The target was an HxlR family transcriptional regulator.

Target sequence: MAVGIQAEGHPGGARRDGFHSDCPGRVLFRHVANRWGVLILTALRHGPLRFAALRDGVDGISEKMLSRNLRDLVRDGLVHREVEPTTPPGVTYSLTPLGEQLAARVHGLLTWVGDHTPDVLAARRRHDEARP

Starting nanobody, numbered sequentially rather than by an antibody scheme: QVQLQESGGGLVQAGGSLRLSCAASGSTSSILVTGWYRQAPGKEREQVAGIASDGVTGYADSVKGRFTISRDNDTVYLQMNSLKPEDTAVYYCAAPAKNPGGGLLFPEYWGQGTQVTVSS

Backbone model:
Amino acid sequence: MAVGIQAEGHPGGARRDGFHSDCPGRVLFRHVANRWGVLILTALRHGPLRFAALRDGVDGISEKMLSRNLRDLVRDGLVHREVEPTTPPGVTYSLTPLGEQLAARVHGLLTWVGDHTPDVLAARRRHDEARP
Amino acid sequence: QVQLQESGGGLVQAGGSLRLSCAASGSTSSILVTGWYRQAPGKEREQVAGIASDGVTGYADSVKGRFTISRDNDTVYLQMNSLKPEDTAVYYCAAPAKNPGGGLLFPEYWGQGTQVTVSS
Repeated sequence: MAVGIQAEGHPGGARRDGFHSDCPGRVLFRHVANRWGVLILTALRHGPLRFAALRDGVDGISEKMLSRNLRDLVRDGLVHREVEPTTPPGVTYSLTPLGEQLAARVHGLLTWVGDHTPDVLAARRRHDEARP
Repeated sequence: QVQLQESGGGLVQAGGSLRLSCAASGSTSSILVTGWYRQAPGKEREQVAGIASDGVTGYADSVKGRFTISRDNDTVYLQMNSLKPEDTAVYYCAAPAKNPGGGLLFPEYWGQGTQVTVSS
């Protein structure tokens, strides 16, 4: 189970002119670590969904935001977009094999958060109560 | 809350057929997708097929043309034809539910699993 994040700086090009905030790994991270990317990836873990089902399942997402996030995830090779030969044509979204690997890890992270929020809140209370 | 229960597993000769059932109960209108997964000993669990609430289906390449997923009311079926020894696994159904109110997770419900054994 391997996920390739492009490392900055290749041997033949040590200096990166125009090296600003958007290295490939950070761009990918922005797509998958935002609220909408997380929810879209985890919604697709069990099978394909059409746009309307995703919009309805991801509470609070607008059509514009869903479309933008899906485009980014498809371009990243994490989500597959398929046009169904129906009338009218249906478009479905599914996880690619790479997307399945990532979605499982994202789901694991979110599960940890759900399981341990009480522990974190207790630690915060202890910290705050230590103040005179 | 949603409960899922699989049935229909068993022993079958190569080339044979089985039909698995996944009966859902509880708040079933909240289900987004019901998926079938399988796990052979020593291997990672892999998705086999899925069916969305609106009827959209999807299949793993390894089972396309042999397996058919369908739904009748709150029961999802996996018709498995032309079975091969490599289809031997525990089969699980699973379903994420819609996540009302902006929570971090879709609740995911899993069945207990049903054994499918395909002999040569």

Every structure and outcome described here was predicted by a model, and none was measured in an experiment.

The first candidate, Leu32Val/Asn99Ala/Gly103Met, was predicted to leave the binder holding the target less tightly than the starting design did. Binder Leu32, in CDR1, had rested against the target's Gly57, while Asn99 and Gly103 in CDR3 had only grazed target Asp59 and Leu39. A shorter valine might have fallen short of Gly57, but the candidate could not be placed reliably on the target, so the cause remained open.

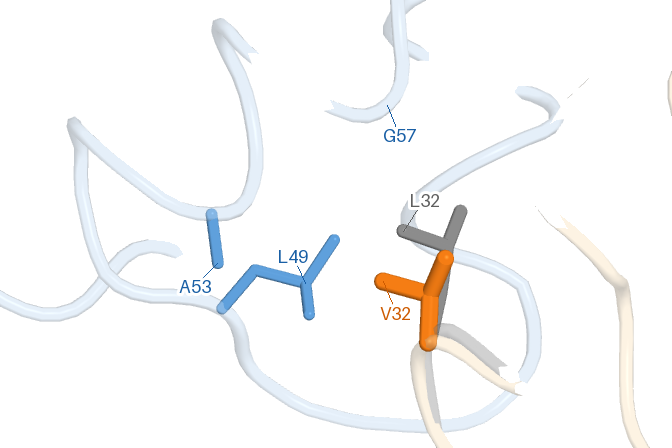
Leu32Val near target Leu49, Ala53 and Gly57, with the old side chain in gray, the new one in orange and target residues in blue. These views use one predicted model apiece and draw its polar contacts as dashes; the discussion ignores those that don't recur across predictions.

Asp54Asn/Val56Ile/Pro96Asn/Gly101Val seemed, in the prediction, to hurt binding badly. Binder Val56, in CDR2, had nestled against target Pro48, Arg50 and Thr92, and Pro96, in CDR3, against His46. Asp54 and Gly101 had made only glancing contacts. No dependable complex emerged, and any of the four mutations could have been responsible.

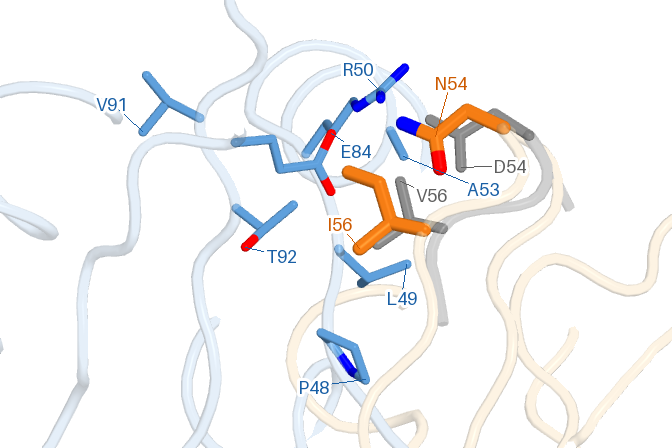
Val56Ile and Asp54Asn, laid onto the earlier design's pose, near target Pro48, Arg50, Ala53 and Thr92.

Bearing Gly35Arg/Gly50Phe/Glu108Arg, the binder was predicted to bind much less strongly. Its Glu108, in CDR3, had formed a salt bridge with target Arg45 and hydrogen bonds with His46 and His107, so arginine reversed a complementary charge. Both glycines had lain close to target His46, where large side chains may not have fitted. The new binding geometry was too uncertain to check either idea.

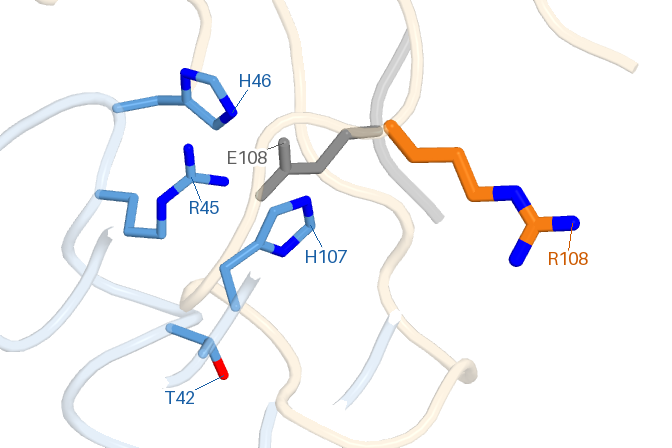
Glu108Arg, laid onto the earlier design's pose, near target Arg45, His46 and His107.

The next candidate evaluated was Val33Phe/Val56Met/Gly101Tyr/Gly102His. It was predicted to bind far more weakly than the best design so far. Binder Val33, in CDR1, had touched target His46, Gly47 and Leu49, and the backbone of Gly102 had hydrogen-bonded to target Asp59. All four side chains grew, so crowding was plausible, although no trustworthy structure showed it.

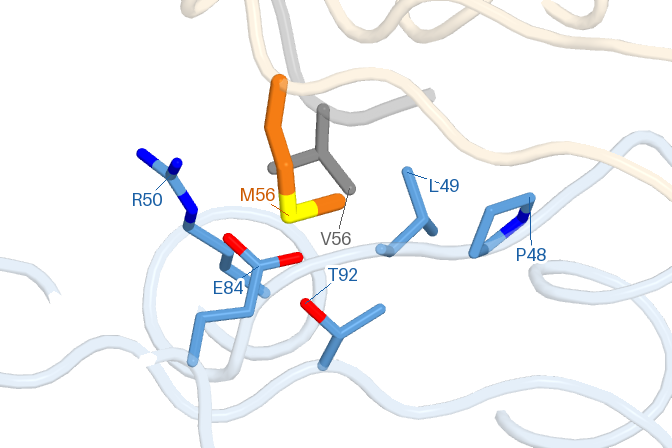
Val56Met near target Pro48, Arg50 and Thr92.

Val56Ser/Leu105Gly/Glu108Gln was expected to leave the binder gripping the target far less tightly, and its position on the target became uncertain. Serine offered less nonpolar surface to target Pro48, glycine removed the CDR3 side chain that had met Leu110, and glutamine could not form a salt bridge with Arg45. The starting design remained the best so far.

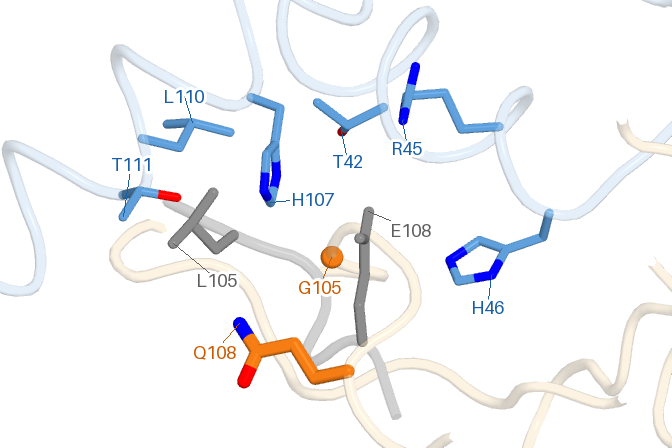
Glu108Gln and Leu105Gly near target Arg45, His46, His107 and Leu110.

Gly58Thr/Ala94Asn/Pro100Ile appeared to help binding in the model. In the binder's CDR2, Thr58 lay against target Pro48, which glycine had only brushed. In CDR3, Asn94 made no lasting contact and Ile100 just reached target Asp59. Elsewhere, binder Asp54 gained a hydrogen bond to the backbone of target Arg50, and Lys98 settled against Asp56 and Gly57, while Leu32, Val33 and Tyr37 each lost a contact. The benefit may therefore have come partly from a shift in the whole fit. All three mutations were carried forward.

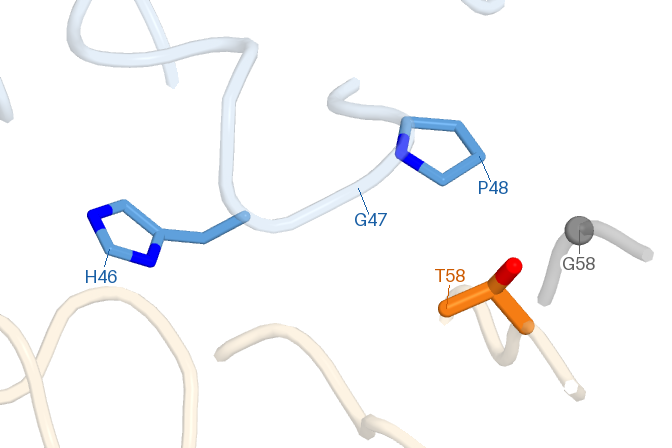
Gly58Thr near target His46, Gly47 and Pro48.

With Ala52Gly/Asp54Glu/Gly102Ser, the binder was expected to bind much less strongly, and no convincing complex was found. Its Asp54 had lain against target Arg50 and Ala53 and bonded to the Arg50 backbone. Glutamate kept the charge but added a carbon, possibly overshooting that bond. Binder Ala52 and Gly102 had been marginal contacts, though exchanging glycines can alter a loop's shape.

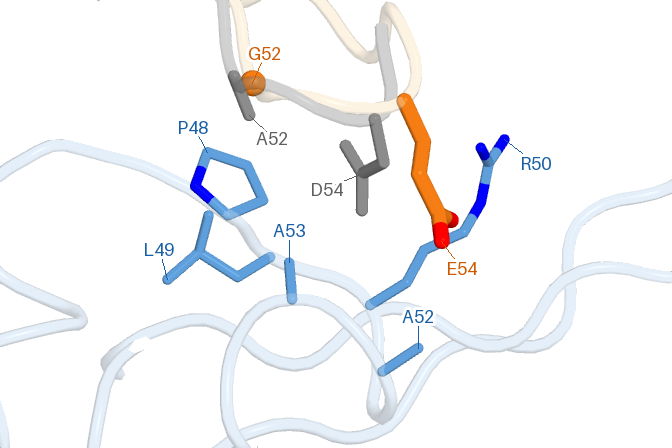
Asp54Glu and Ala52Gly, laid onto the earlier design's pose, near target Pro48, Leu49, Arg50 and Ala53.

Thr58Leu/Gly103Gln/Glu108Gly was evaluated next, and its computed binding was far weaker than that of the best design so far. The mutations replaced the binder threonine on target Pro48, added bulk near Leu39 and removed the glutamate that hydrogen-bonded to His46. Every replacement of binder Glu108 had now accompanied a large setback, but always alongside other mutations, and again there was no reliable structure to inspect.

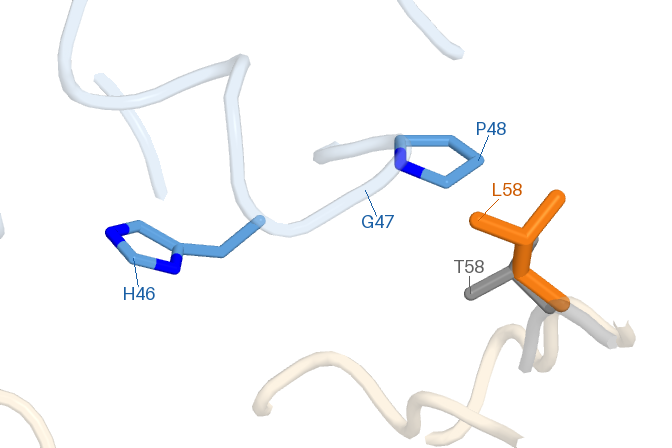
Thr58Leu, laid onto the earlier design's pose, near target His46, Gly47 and Pro48.

Val33His/Thr58Arg/Pro96Trp/Ile100Arg was predicted to leave the binder holding the target more tightly. Where threonine had simply touched target Pro48, binder Arg58 stretched along Gly47 and Pro48, hydrogen-bonded to the backbone of Arg45 and His46, and formed a salt bridge with Glu100. Arginine suits such a site because its long stem can pack while its charged tip donates several hydrogen bonds.

Binder His33 kept valine's contact with target His46, the broad ring of Trp96 spanned His46 and His107, and Arg100 bonded to the backbone of target Asp56. Binder Tyr37 gained a hydrogen bond to target His46, while Glu108 stopped packing there. The credit could not be divided among the four mutations, and all were kept.

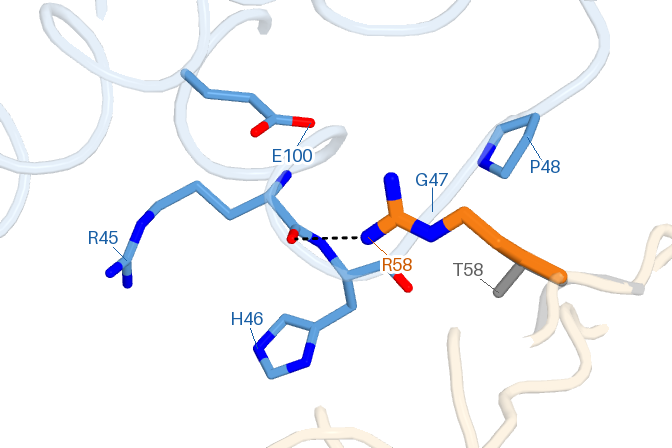
Thr58Arg near target Arg45, His46, Gly47, Pro48 and Glu100.

The predicted effect of Asn99Asp/Leu104Arg/Leu105Tyr, all in CDR3, was to help binding. Binder Arg104 left target Leu110 to lie against Gly114 and form a salt bridge with Asp115. The larger Tyr105 retained the contact with Leu110 and also reached Leu39. Asp99 no longer touched Leu39 but preserved asparagine's hydrogen bonds to the target backbone at Gly57 and Asp59.

Binder Lys98 and Arg100 both gained salt bridges to target Asp56, although Gly101 lost a bond to Asp59. Better charge pairing and wider nonpolar coverage offered a likely explanation. This candidate became the best design so far.

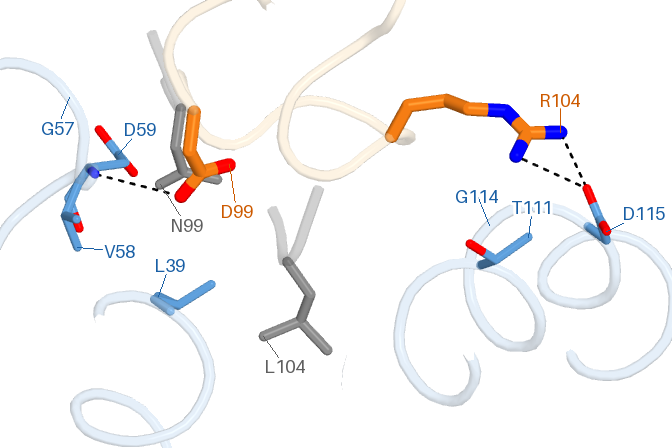
Asn99Asp and Leu104Arg near target Gly57, Asp59, Gly114 and Asp115.

Carrying Asp54Gly/Arg58Tyr/Arg100Gly, the binder was predicted to bind much less strongly. Gly54 lost the hydrogen bonds to target Arg50, Tyr58 merely skimmed Pro48 without the salt bridge to Glu100, and Gly100 let go of Asp56. Binder Lys98 and Asp99 lost polar contacts too. Removing three charged anchors at once seemed to have loosened the neighboring residues as well.

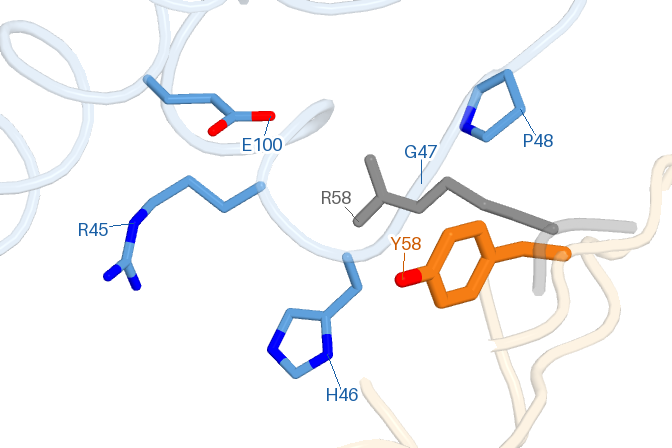
Arg58Tyr near target His46, Gly47, Pro48 and Glu100.

Evaluation of His33Ile/Arg58Phe/Asp99Asn predicted weaker binding than for the best design so far. Binder Ile33 and Phe58 both packed against the target loop around Gly47, but each gave up a hydrogen bond to the His46 backbone, and Phe58 could not pair with Glu100. Packing apparently did not make up for the polar contacts. Binder Asn99 lost steady contact, yet asparagine had bonded well there earlier, so that loss probably depended on its surroundings.

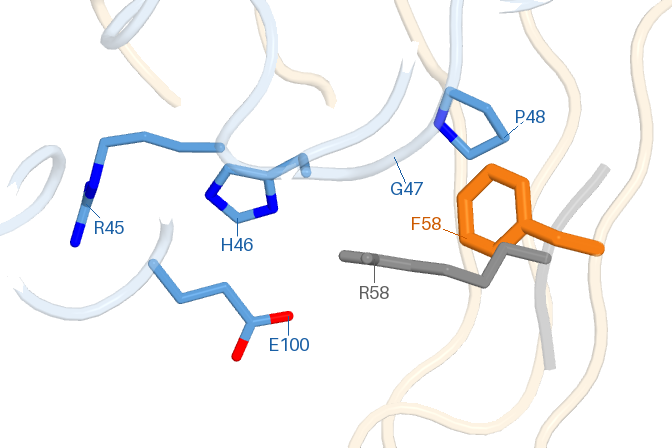
Arg58Phe near target His46, Gly47, Pro48 and Glu100.

Val56Ile/Gly101Arg/Tyr105Leu was expected to leave the binder attached far less tightly. The local contacts did not explain this: Ile56 kept valine's partners and added target Leu49, Arg101 still only grazed Asp59, and Leu105 still met Leu39 and Leu110. Elsewhere, binder Asp54 gained a salt bridge to target Arg50, but Arg58 and Asp99 lost hydrogen bonds to the target backbone, hinting at a disturbed fit.

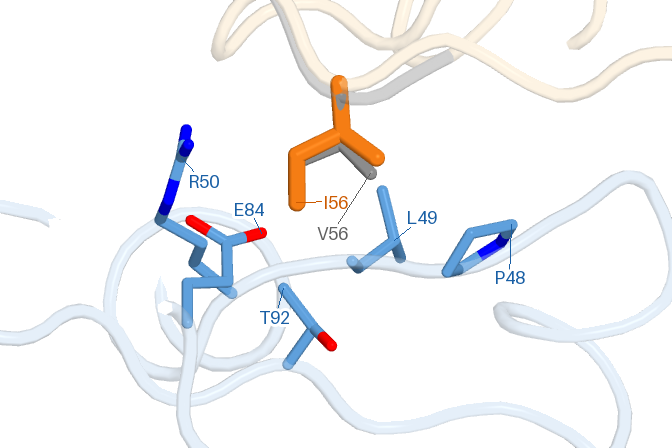
Val56Ile near target Pro48, Leu49, Arg50 and Thr92.

Leu32Tyr/Arg58Lys/Lys98Gln seemed to hurt binding severely in the model. Binder Tyr32 kept leucine's contacts with target Leu49 and Gly57. Lys58, though still positive, touched only Pro48 and reached neither the His46 backbone nor Glu100, suggesting that arginine's length and forked tip mattered as well as its charge. Neutral Gln98 lost the salt bridge to target Asp56, and binder Trp96, Asp99 and Arg100 each lost a contact.

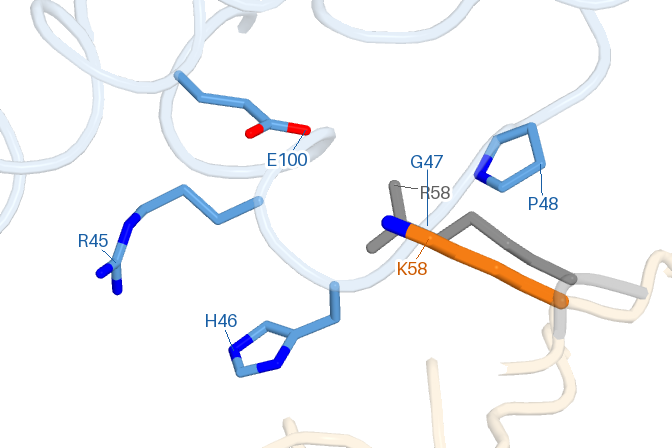
Arg58Lys near target His46, Gly47, Pro48 and Glu100.

Bearing Leu32Thr/Lys98Gln/Phe106Ser, the binder was expected to bind much less strongly and could not be positioned with confidence. Its Phe106, in CDR3, had covered target Leu39, Thr42 and Ala43, a largely nonpolar helical patch that a small polar serine would probably leave bare. The candidate also shortened the side chain on target Leu49 and again removed a charge facing Asp56.

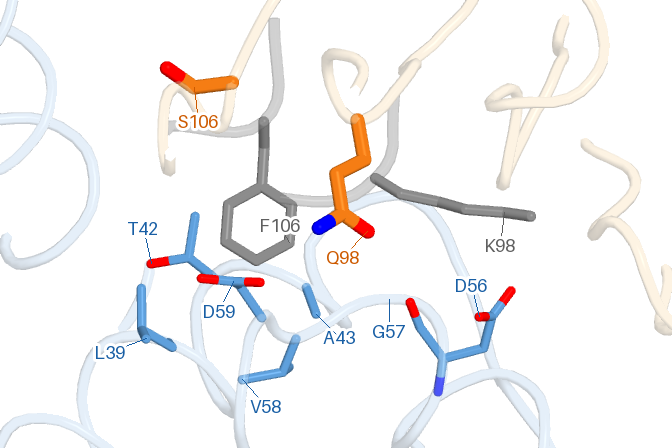
Phe106Ser and Lys98Gln, laid onto the earlier design's pose, near target Leu39, Thr42, Ala43 and Asp56.

Ser53Asp/Gly101Glu/Phe106Val was then evaluated. Its predicted binding was far weaker than that of the best design so far, with no settled arrangement on the target. Binder Ser53 had scarcely touched target Ala53. Valine kept position 106 nonpolar but may have been too small. Glu101 put an acid near target Asp59, but valine, tyrosine and arginine there had also accompanied large setbacks, so a need for glycine's flexibility fitted better than repulsion alone.

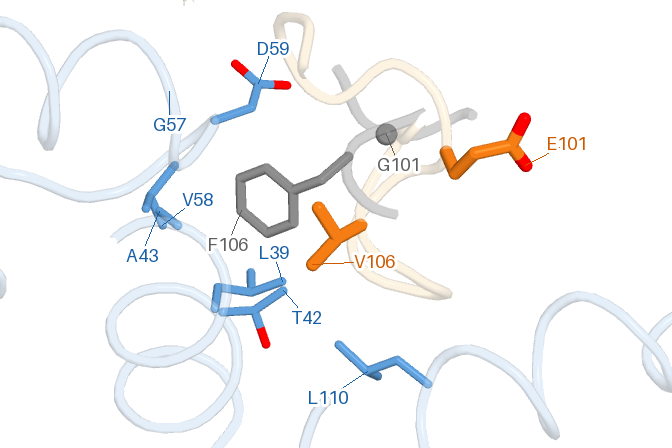
Phe106Val and Gly101Glu near target Leu39, Thr42, Ala43 and Asp59.

His33Val/Asn94Ala/Trp96Pro, which restored three starting residues, was predicted to leave the binder holding the target less tightly. Val33 touched target His46 without histidine's backbone hydrogen bond, and Pro96 met only His46 where tryptophan had also covered Thr42 and His107. Position 94 made little contact either way. Binder Arg58 and Asp99 each lost a hydrogen bond, suggesting that the two aromatic residues had also helped seat the loops.

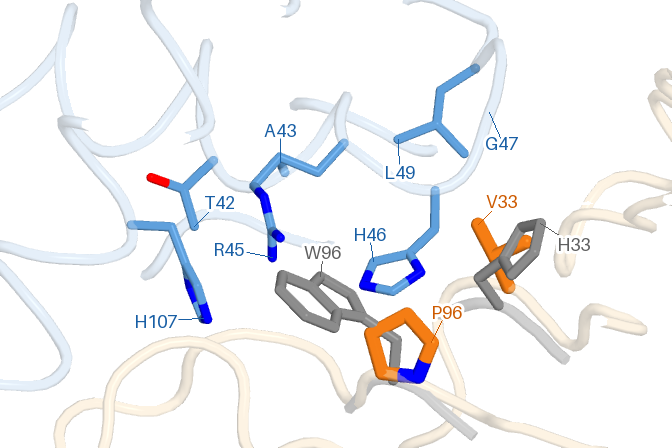
Trp96Pro and His33Val near target Thr42, His46 and His107.

Asp54Trp/Asp99Leu/Phe106His appeared to hurt modelled binding greatly, and no credible complex was obtained. Bulky tryptophan replaced the small binder residue bonded to target Arg50, leucine could offer no side-chain hydrogen bond to the Asp59 backbone, and histidine brought a smaller, more polar ring to the Leu39 patch. Their separate effects could not be distinguished.

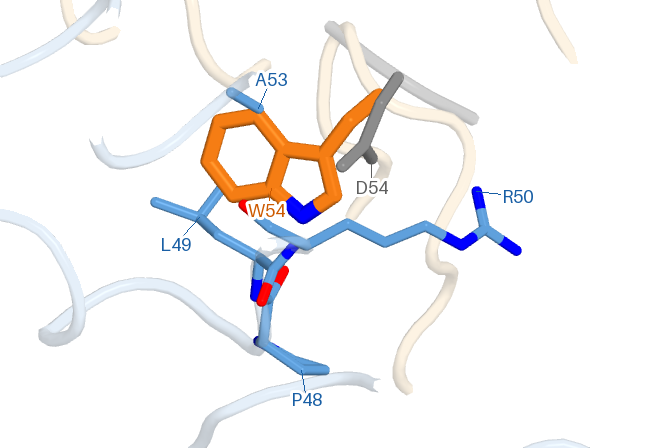
Asp54Trp, laid onto the earlier design's pose, near target Pro48, Leu49, Arg50 and Ala53.

The best design overall was thus the candidate that introduced Asn99Asp/Leu104Arg/Leu105Tyr. It differed from the start by Val33His/Gly58Arg/Ala94Asn/Pro96Trp/Asn99Asp/Pro100Arg/Leu104Arg/Leu105Tyr, and it was predicted to bind far better, with a confidently modelled interface.

Final sequence: QVQLQESGGGLVQAGGSLRLSCAASGSTSSILHTGWYRQAPGKEREQVAGIASDGVTRYADSVKGRFTISRDNDTVYLQMNSLKPEDTAVYYCNAWAKDRGGGRYFPEYWGQGTQVTVSS

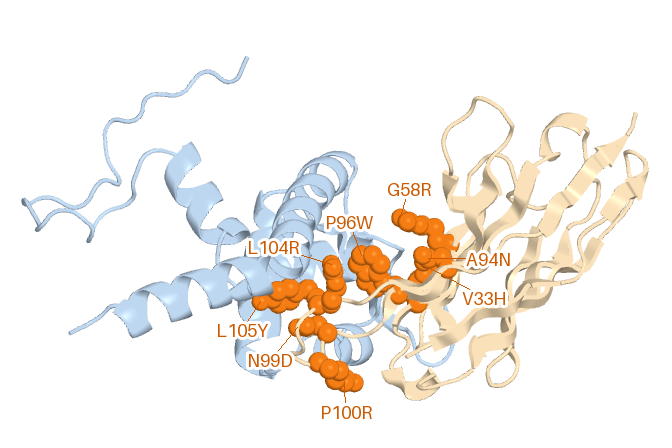
The whole final complex, with the target in pale blue, the binder in pale orange and the side chains that differ from the start as orange spheres.

Because the mutations always came in groups, the preferences at single positions remained inferences. The predictions favored a binder that surrounded target His46 and its loop, with His33, Arg58 and the framework residues Tyr37 and Gln47 supplying hydrogen bonds and Trp96 supplying a broad ring. They favored positive side chains opposite the target's acids: Arg58 for Glu100, Lys98 and Arg100 for Asp56, and Arg104 for Asp115. They also favored the aromatic Tyr105 and Phe106 over the target's helical surface at Leu39, Thr42, Ala43 and Leu110, with Leu32 against Leu49 and Gly57. Compact residues suited the remaining sites: Val56 on target Pro48, Asp54 at the Arg50 backbone, and a small polar residue such as Asp99 along Gly57 and Asp59.

The predictions argued against exchanging binder Arg58 for an aromatic residue or even lysine, neutralizing Lys98, shrinking Trp96 or Phe106, and replacing Asp54, Val56 or Glu108. They also argued against adding side chains at the CDR3 glycines 101 to 103, however little those residues touched the target.